# Side-chain changes in a minibinder against a zinc finger protein

The target is a zinc finger FPG/IleRS-type domain-containing protein from Suillineae.

Target sequence: MANLLKMRSIVLSLLEKARCDKHLKNSLEAEIDIILPNDISTQPYFLQLIEREETFLKTLFIVSDANITAKGSLGTRSFAWSYISTMTIPDTDSDSELAICVRPSSLSKCPRCWTHTREEERNLCGRCEGIIRRAD

Starting binder: GSSLREELIEAAIETLEELFKEYPGDSEEIKEIRKEFEKVKKNAETDENAADKLAALLEKFREILNN

Predicted starting complex, target first:
Amino acid sequence: MANLLKMRSIVLSLLEKARCDKHLKNSLEAEIDIILPNDISTQPYFLQLIEREETFLKTLFIVSDANITAKGSLGTRSFAWSYISTMTIPDTDSDSELAICVRPSSLSKCPRCWTHTREEERNLCGRCEGIIRRAD
Amino acid sequence: GSSLREELIEAAIETLEELFKEYPGDSEEIKEIRKEFEKVKKNAETDENAADKLAALLEKFREILNN
């Protein structure tokens, strides 16, 4: 099985836990954090893939956003709910793991596309803003 | 290069196949997505744009699920 499909399976499992606990009805209400360990000395193929394709990950997982971040840079942020699991990073010498966190979307629902993609200070998400600017 | 594209294509195909199985409705939007998906899948090995086409189809499906 491709490593990207393995990651997707873990994300879907965490989303299902959130649905079972009634924190979530629609996966688009959720946001994903992929948390990389700090001490990876070489860049394995799979990390290169997800970093290059970071903007596609939300589409693949059917969530409002997906973020790649370093361990420790999340600080002490608190969410109403969260679910965390780990995934072994393939092709490393050290069996290093990344963490996958599923939590509530920090973005407001966009009134045009109805996804949780709008920054609170904006009328539309960046994608819908771009479409409207080109039409004008 | 090519192994990154192949993994993206595989992930997008599997995701779309699971979505069609889970949402077997007959809306015209889903029928159009499925029709184009079968065309792209048939030509995936020779079409250099296959990954982009599959990603666009998946995004259309994602937008439908938001309703």

All structures and binding changes here are computed predictions, and none is confirmed by measurement.

1. Leu58, in the binder's third helix, rests against target Phe56. Is changing leucine 58 to arginine affinity-enhancing, affinity-reducing or neutral? Prediction: affinity-reducing. The mutant has no reliable modelled placement on the target. A long, charged side chain probably suits this aromatic surface less well than compact, nonpolar leucine.

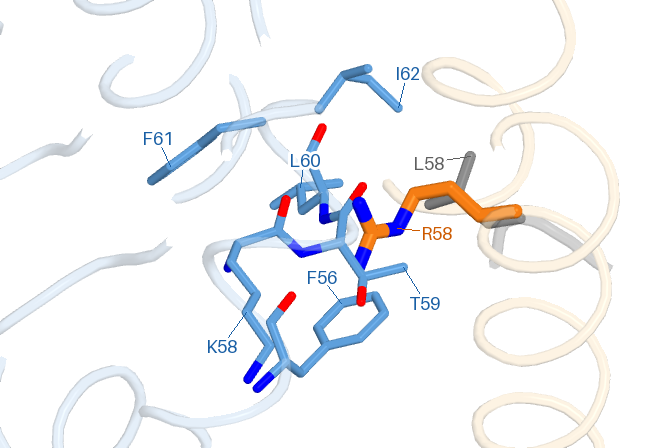
Leucine 58 to arginine, overlaid on the earlier design's pose near target Phe56 and Leu60, with the old side chain gray, the new one orange and target residues blue. Only one of the repeated predictions is pictured each time, with dashes for its possible hydrogen bonds; the text follows the consensus of the predictions, so the two can differ.

2. Glu18, in the binder's first helix, forms a salt bridge with target Arg8. Say we change glutamate 18 to aspartate: gain, loss or no real change in binding? Prediction: gain, and this mutant becomes the working design. The salt bridge survives, while binder Asn66 loses contact with target Thr115. A shorter acid may give up less freedom on pairing, but the contacts alone do not explain the gain.

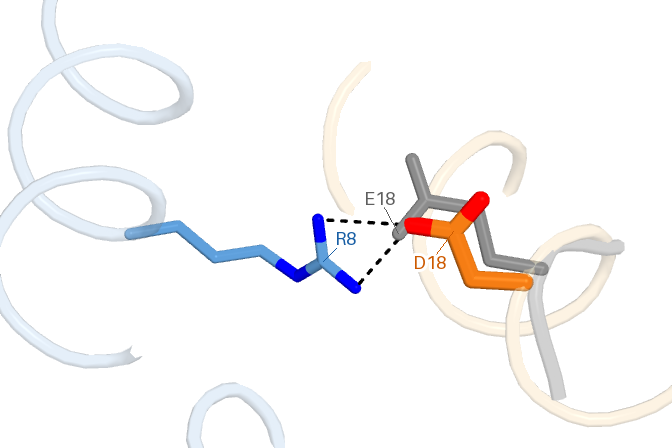
Glutamate 18 to aspartate, with target Arg8.

3. In the binder's first helix, Glu7 touches target Met1, Leu4 and Leu49, and hydrogen-bonds to Tyr45 and the backbone of Asn3 and Leu4. Does changing glutamate 7 to glutamine undermine the working design? Prediction: yes, it does. Only the Leu49 contact remains. Backbone NH groups at the start of a helix welcome a negative charge, so a neutral amide is probably a poorer partner here.

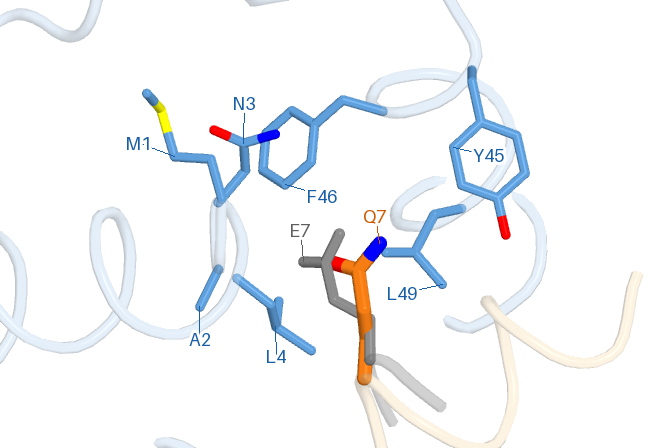
Glutamate 7 to glutamine, with target Asn3, Leu4, Tyr45 and Leu49.

4. Ser3, near the binder's N-terminus, lies against target Met1. What is the call on serine 3 to tryptophan: keep, cut or indifferent? Prediction: cut; binding worsens. The ring meets target Tyr45 instead, while binder Glu7 loses its hydrogen bond to Tyr45 and binder Leu58 leaves target Leu60. The added bulk may disturb how the binder sits.

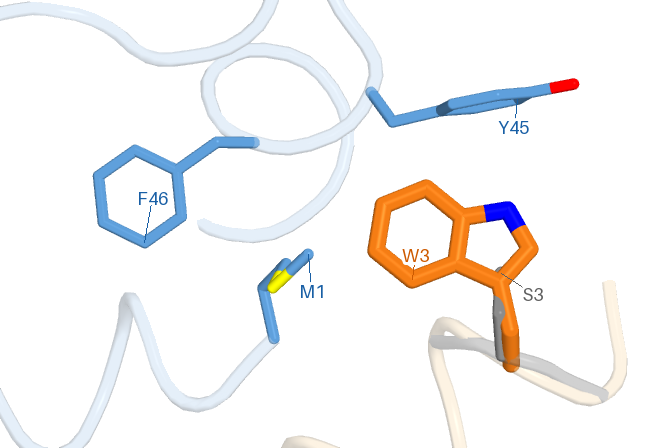
Serine 3 to tryptophan, with target Met1 and Tyr45.

5. Leu65, late in the binder's third helix, only grazes target Asn26, Leu28 and Ile62. Is there any binding benefit from leucine 65 to isoleucine? Prediction: none; it is a liability. Isoleucine no longer reaches Leu28. Binder Asn66 gains contact and a hydrogen bond with target Trp114, but binder Glu7 and Leu58 lose target Tyr45 and Leu60, respectively. Isoleucine branches close to the backbone, which may suit this helix less well.

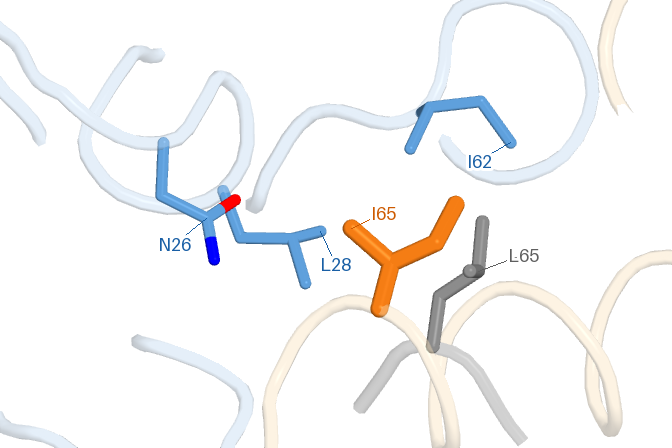
Leucine 65 to isoleucine, with target Asn26, Leu28 and Ile62.

6. Ala12, in the binder's first helix, just brushes target Leu60. Would you class alanine 12 to tryptophan as affinity-enhancing, affinity-reducing or neutral? Prediction: strongly affinity-reducing. No dependable bound arrangement emerges. Light contact need not mean spare room, and the large ring probably crowds either the target or the binder's own helices.

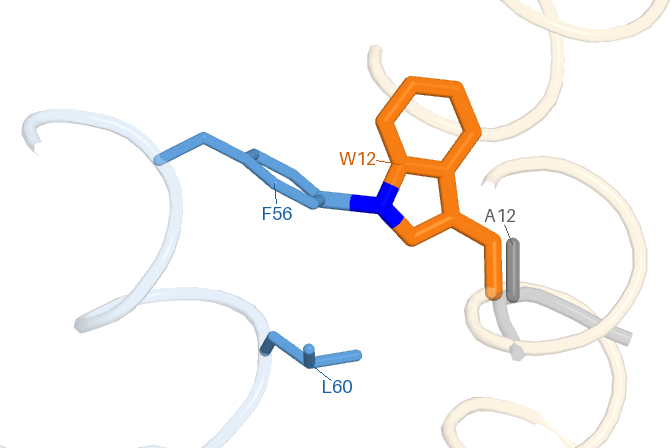
Alanine 12 to tryptophan, with target Phe56 and Leu60.

7. Arg62, in the binder's third helix, lies against target Leu28, Lys58, Thr59 and Ile62, and hydrogen-bonds to the backbone of Val63 and Ser64. Suppose we change arginine 62 to lysine: gain, loss or no real change? Prediction: a large loss. The mutant's position on the target becomes uncertain. Lysine keeps the charge, so what likely matters is arginine's flat guanidinium group, which can donate hydrogen bonds in several directions at once.

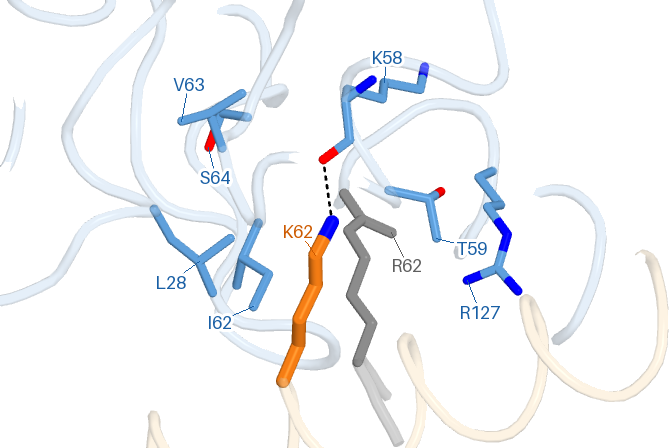
Arginine 62 to lysine, with target Leu28, Ile62, Val63 and Ser64.

8. The binder's Leu4, early in its first helix, sits against target Tyr45 and Leu49. Does leucine 4 to phenylalanine undermine what the working design does well? Prediction: no, it builds on it, and the change is carried forward. Phe4 keeps both partners, adds Gln48 and Arg52, and hydrogen-bonds through its backbone to Tyr45. Binder Ser3 also bonds to Tyr45, although Glu7 no longer does, and binder Thr15 leaves target Leu60. The broader ring probably covers this helical surface more fully.

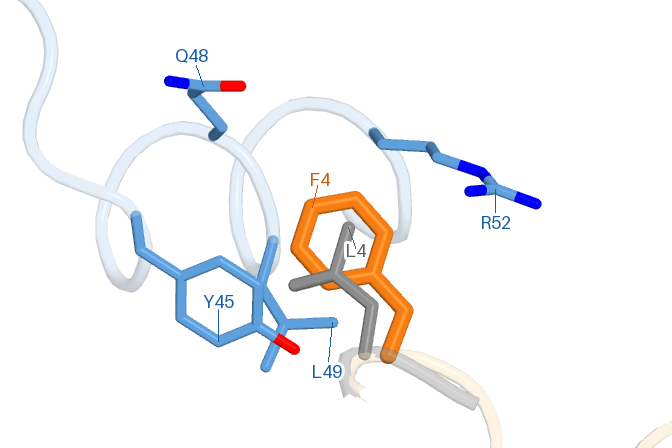
Leucine 4 to phenylalanine, with target Tyr45, Gln48, Leu49 and Arg52.

9. Asn66, at the end of the binder's third helix, touches target Leu28. Keep, cut or indifferent on asparagine 66 to methionine? Prediction: keep; binding improves, and Met66 joins the working design. Its partner is still Leu28, so no new contact accounts for the gain. A flexible, nonpolar side chain plausibly suits leucine better than a polar amide does.

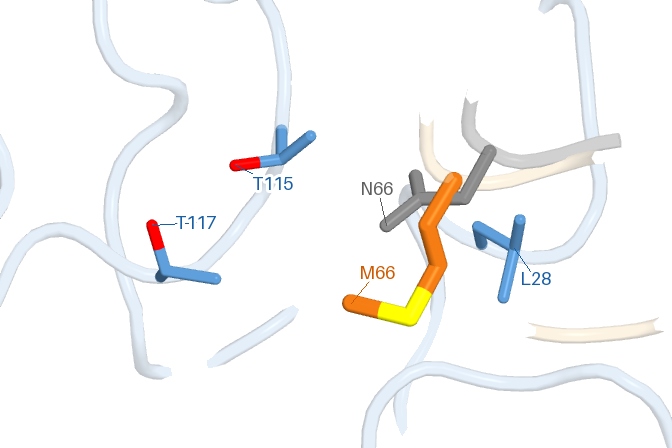
Asparagine 66 to methionine, with target Leu28, Thr115 and Thr117.

10. With Phe4 and Met66 in place, binder Leu65 lightly touches target Leu28 and Ile62. Does leucine 65 to isoleucine bring any benefit now? Prediction: none; it is a serious liability. Isoleucine settles against Leu28, but binder Leu58 loses target Thr59 and Leu60, and binder Arg62 loses target Ile62. In both backgrounds, the altered branching seems to unsettle contacts further along the helix.

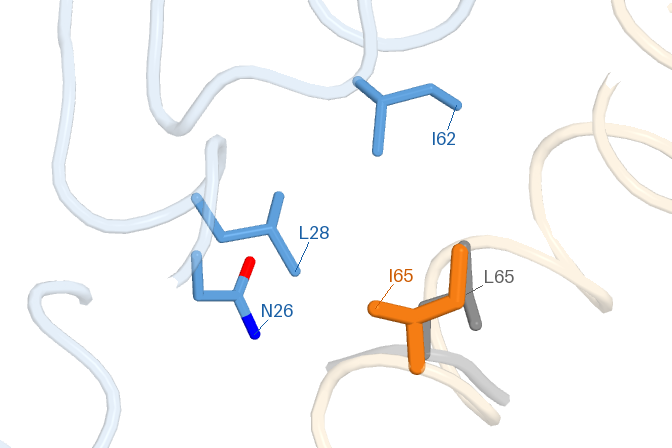
Leucine 65 to isoleucine, with target Asn26, Leu28 and Ile62.

11. Binder Leu58 now contacts target Phe56, Thr59 and Leu60. Is leucine 58 to methionine affinity-enhancing, affinity-reducing or neutral? Prediction: strongly affinity-reducing. Methionine keeps Phe56 and Thr59 but misses Leu60. Binder Met66 gains target Thr115, while binder Glu7, Glu59 and Arg62 lose packing with target Ala2, Thr59 and Ile62, respectively. Being nonpolar is apparently not enough; leucine's forked shape probably matters too.

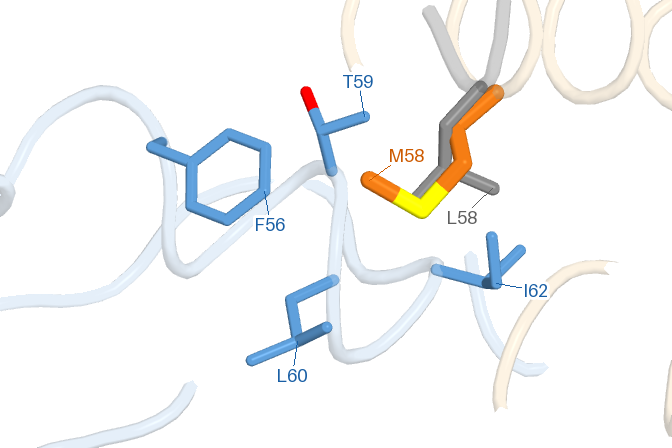
Leucine 58 to methionine, with target Phe56, Thr59 and Leu60.

12. Ala11, midway along the binder's first helix, nestles among target Leu4, Leu5 and Leu60. Say we change alanine 11 to valine: gain, loss or no real change? Prediction: a large loss. Valine keeps those partners and adds Arg8. However, binder Ser3 and Phe4 lose their backbone hydrogen bonds to target Tyr45, and Phe4 moves off it toward target Leu4, Phe46 and Glu53. The extra bulk likely wedges the helix out of position.

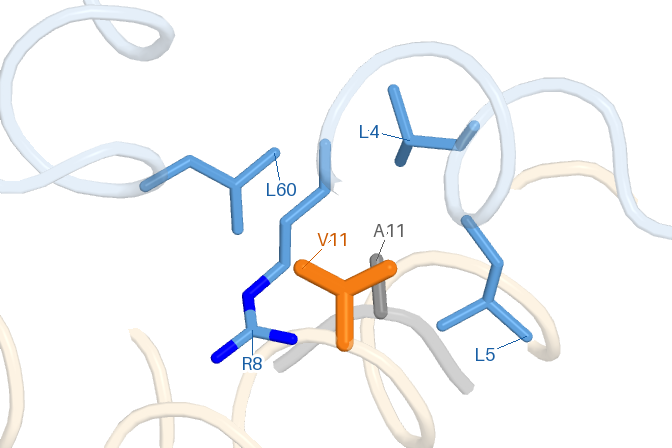
Alanine 11 to valine, with target Leu4, Leu5, Arg8 and Leu60.

13. Binder Arg62 keeps its earlier contacts and now hydrogen-bonds to the backbone of target Lys58 as well as Val63 and Ser64. Does arginine 62 to tryptophan undermine the working design? Prediction: yes, severely. The ring touches only target Leu28 and Ile62, the hydrogen bonds vanish, and binder Leu58 loses target Leu60. Like lysine, tryptophan seems unable to reproduce arginine's spread of donors.

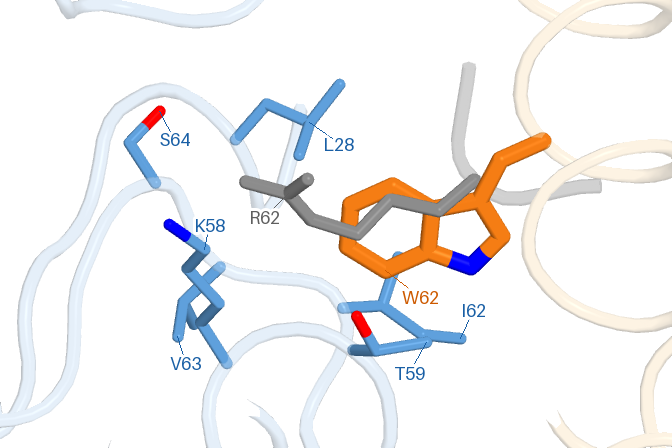
Arginine 62 to tryptophan, with target Leu28, Lys58, Ile62, Val63 and Ser64.

14. Thr15, in the binder's first helix, hydrogen-bonds to target Arg8 and here lies against both Arg8 and Leu60. What is the call on threonine 15 to serine: keep, cut or indifferent? Prediction: cut; binding worsens greatly. Serine still bonds to Arg8 and adds a bond to the Leu60 backbone, but loses the packing against both. Binder Glu7 gains contact with target Leu4, while binder Ala11 and Arg62 lose target Leu5 and Ile62, respectively. Threonine's methyl group probably fills space that another hydrogen bond cannot make up for.

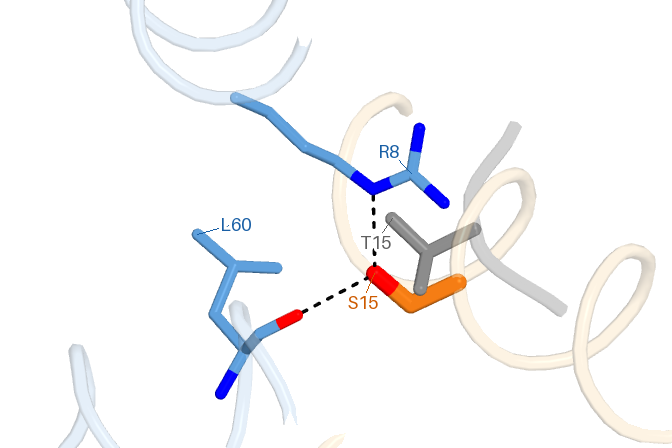
Threonine 15 to serine, with target Arg8 and Leu60.

15. Return to binder Leu58, set against target Phe56, Thr59 and Leu60. Is there any binding benefit from leucine 58 to valine? Prediction: none; it is a major liability. Valine reaches only Thr59. Other contacts rearrange: binder Ala51 meets target Phe56, and binder Thr15 shifts toward target Ile62 and the Leu60 backbone. Valine is probably too short, and the three replacements together suggest that this site needs leucine's reach, shape and nonpolar character.

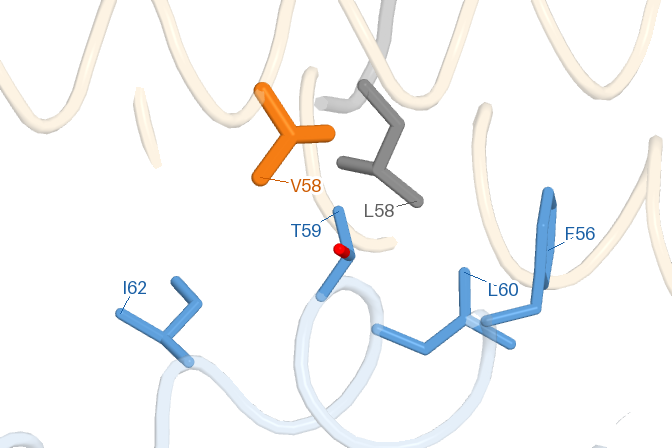
Leucine 58 to valine, with target Phe56, Thr59 and Leu60.

16. Binder Glu7 now touches target Ala2 and Leu49 and still hydrogen-bonds to the backbone of Asn3 and Leu4. How would you class glutamate 7 to tyrosine: affinity-enhancing, affinity-reducing or neutral? Prediction: strongly affinity-reducing. The modelling finds no trustworthy complex. As with glutamine, the charge that likely caps the target helix is gone, and the ring may crowd the site as well.

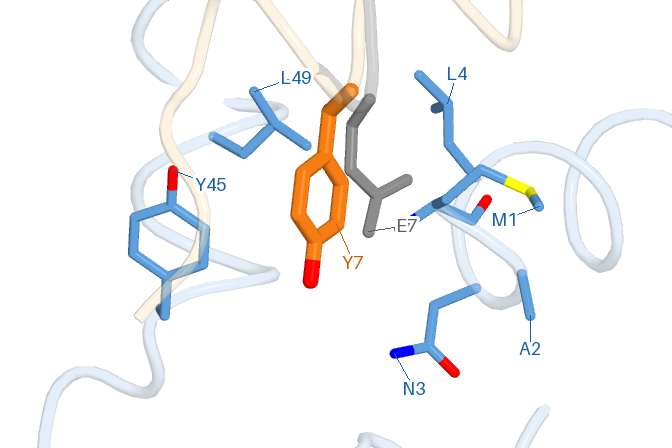
Glutamate 7 to tyrosine, with target Ala2, Asn3, Leu4 and Leu49.

The best design overall is mutant 9, which combines glutamate 18 to aspartate, leucine 4 to phenylalanine and asparagine 66 to methionine. It is predicted to bind far better than the starting design, and its interface is modelled with confidence.

Final binder: GSSFREELIEAAIETLEDLFKEYPGDSEEIKEIRKEFEKVKKNAETDENAADKLAALLEKFREILMN

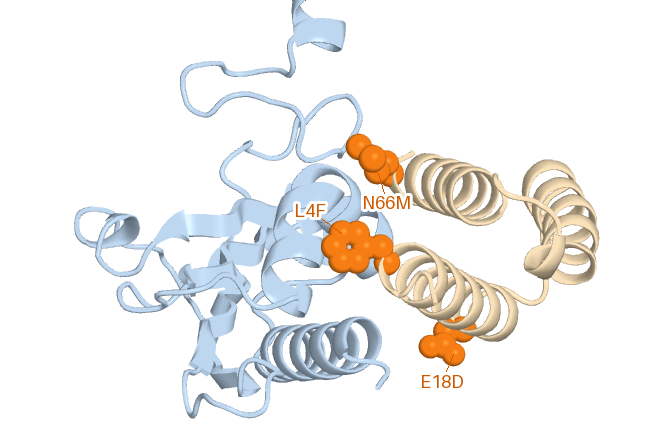
The whole final complex, with the target pale blue, the binder pale orange and the side chains that differ from the start as orange spheres.

So what does this target want? Along the binder's first helix, the predictions favor an aromatic ring at position 4 beside target Tyr45 and Leu49, and glutamate at 7 against the backbone of target Asn3 and Leu4. They favor small alanines at 11 and 12, with threonine at 15 and aspartate at 18 engaging target Arg8.

Along the third helix, they favor leucine at 58 against target Phe56 and Leu60, arginine at 62 bonding to the target backbone, and methionine at 66 beside target Leu28. Binder Leu8, Ala55 and Glu59 also contact the target but remain untested.

The predictions argue against adding bulk at 3, 11 or 12, removing the charge at 7, and replacing Leu58 or Arg62. Even close substitutes, such as serine at 15, lysine at 62 and isoleucine at 65, are expected to weaken binding.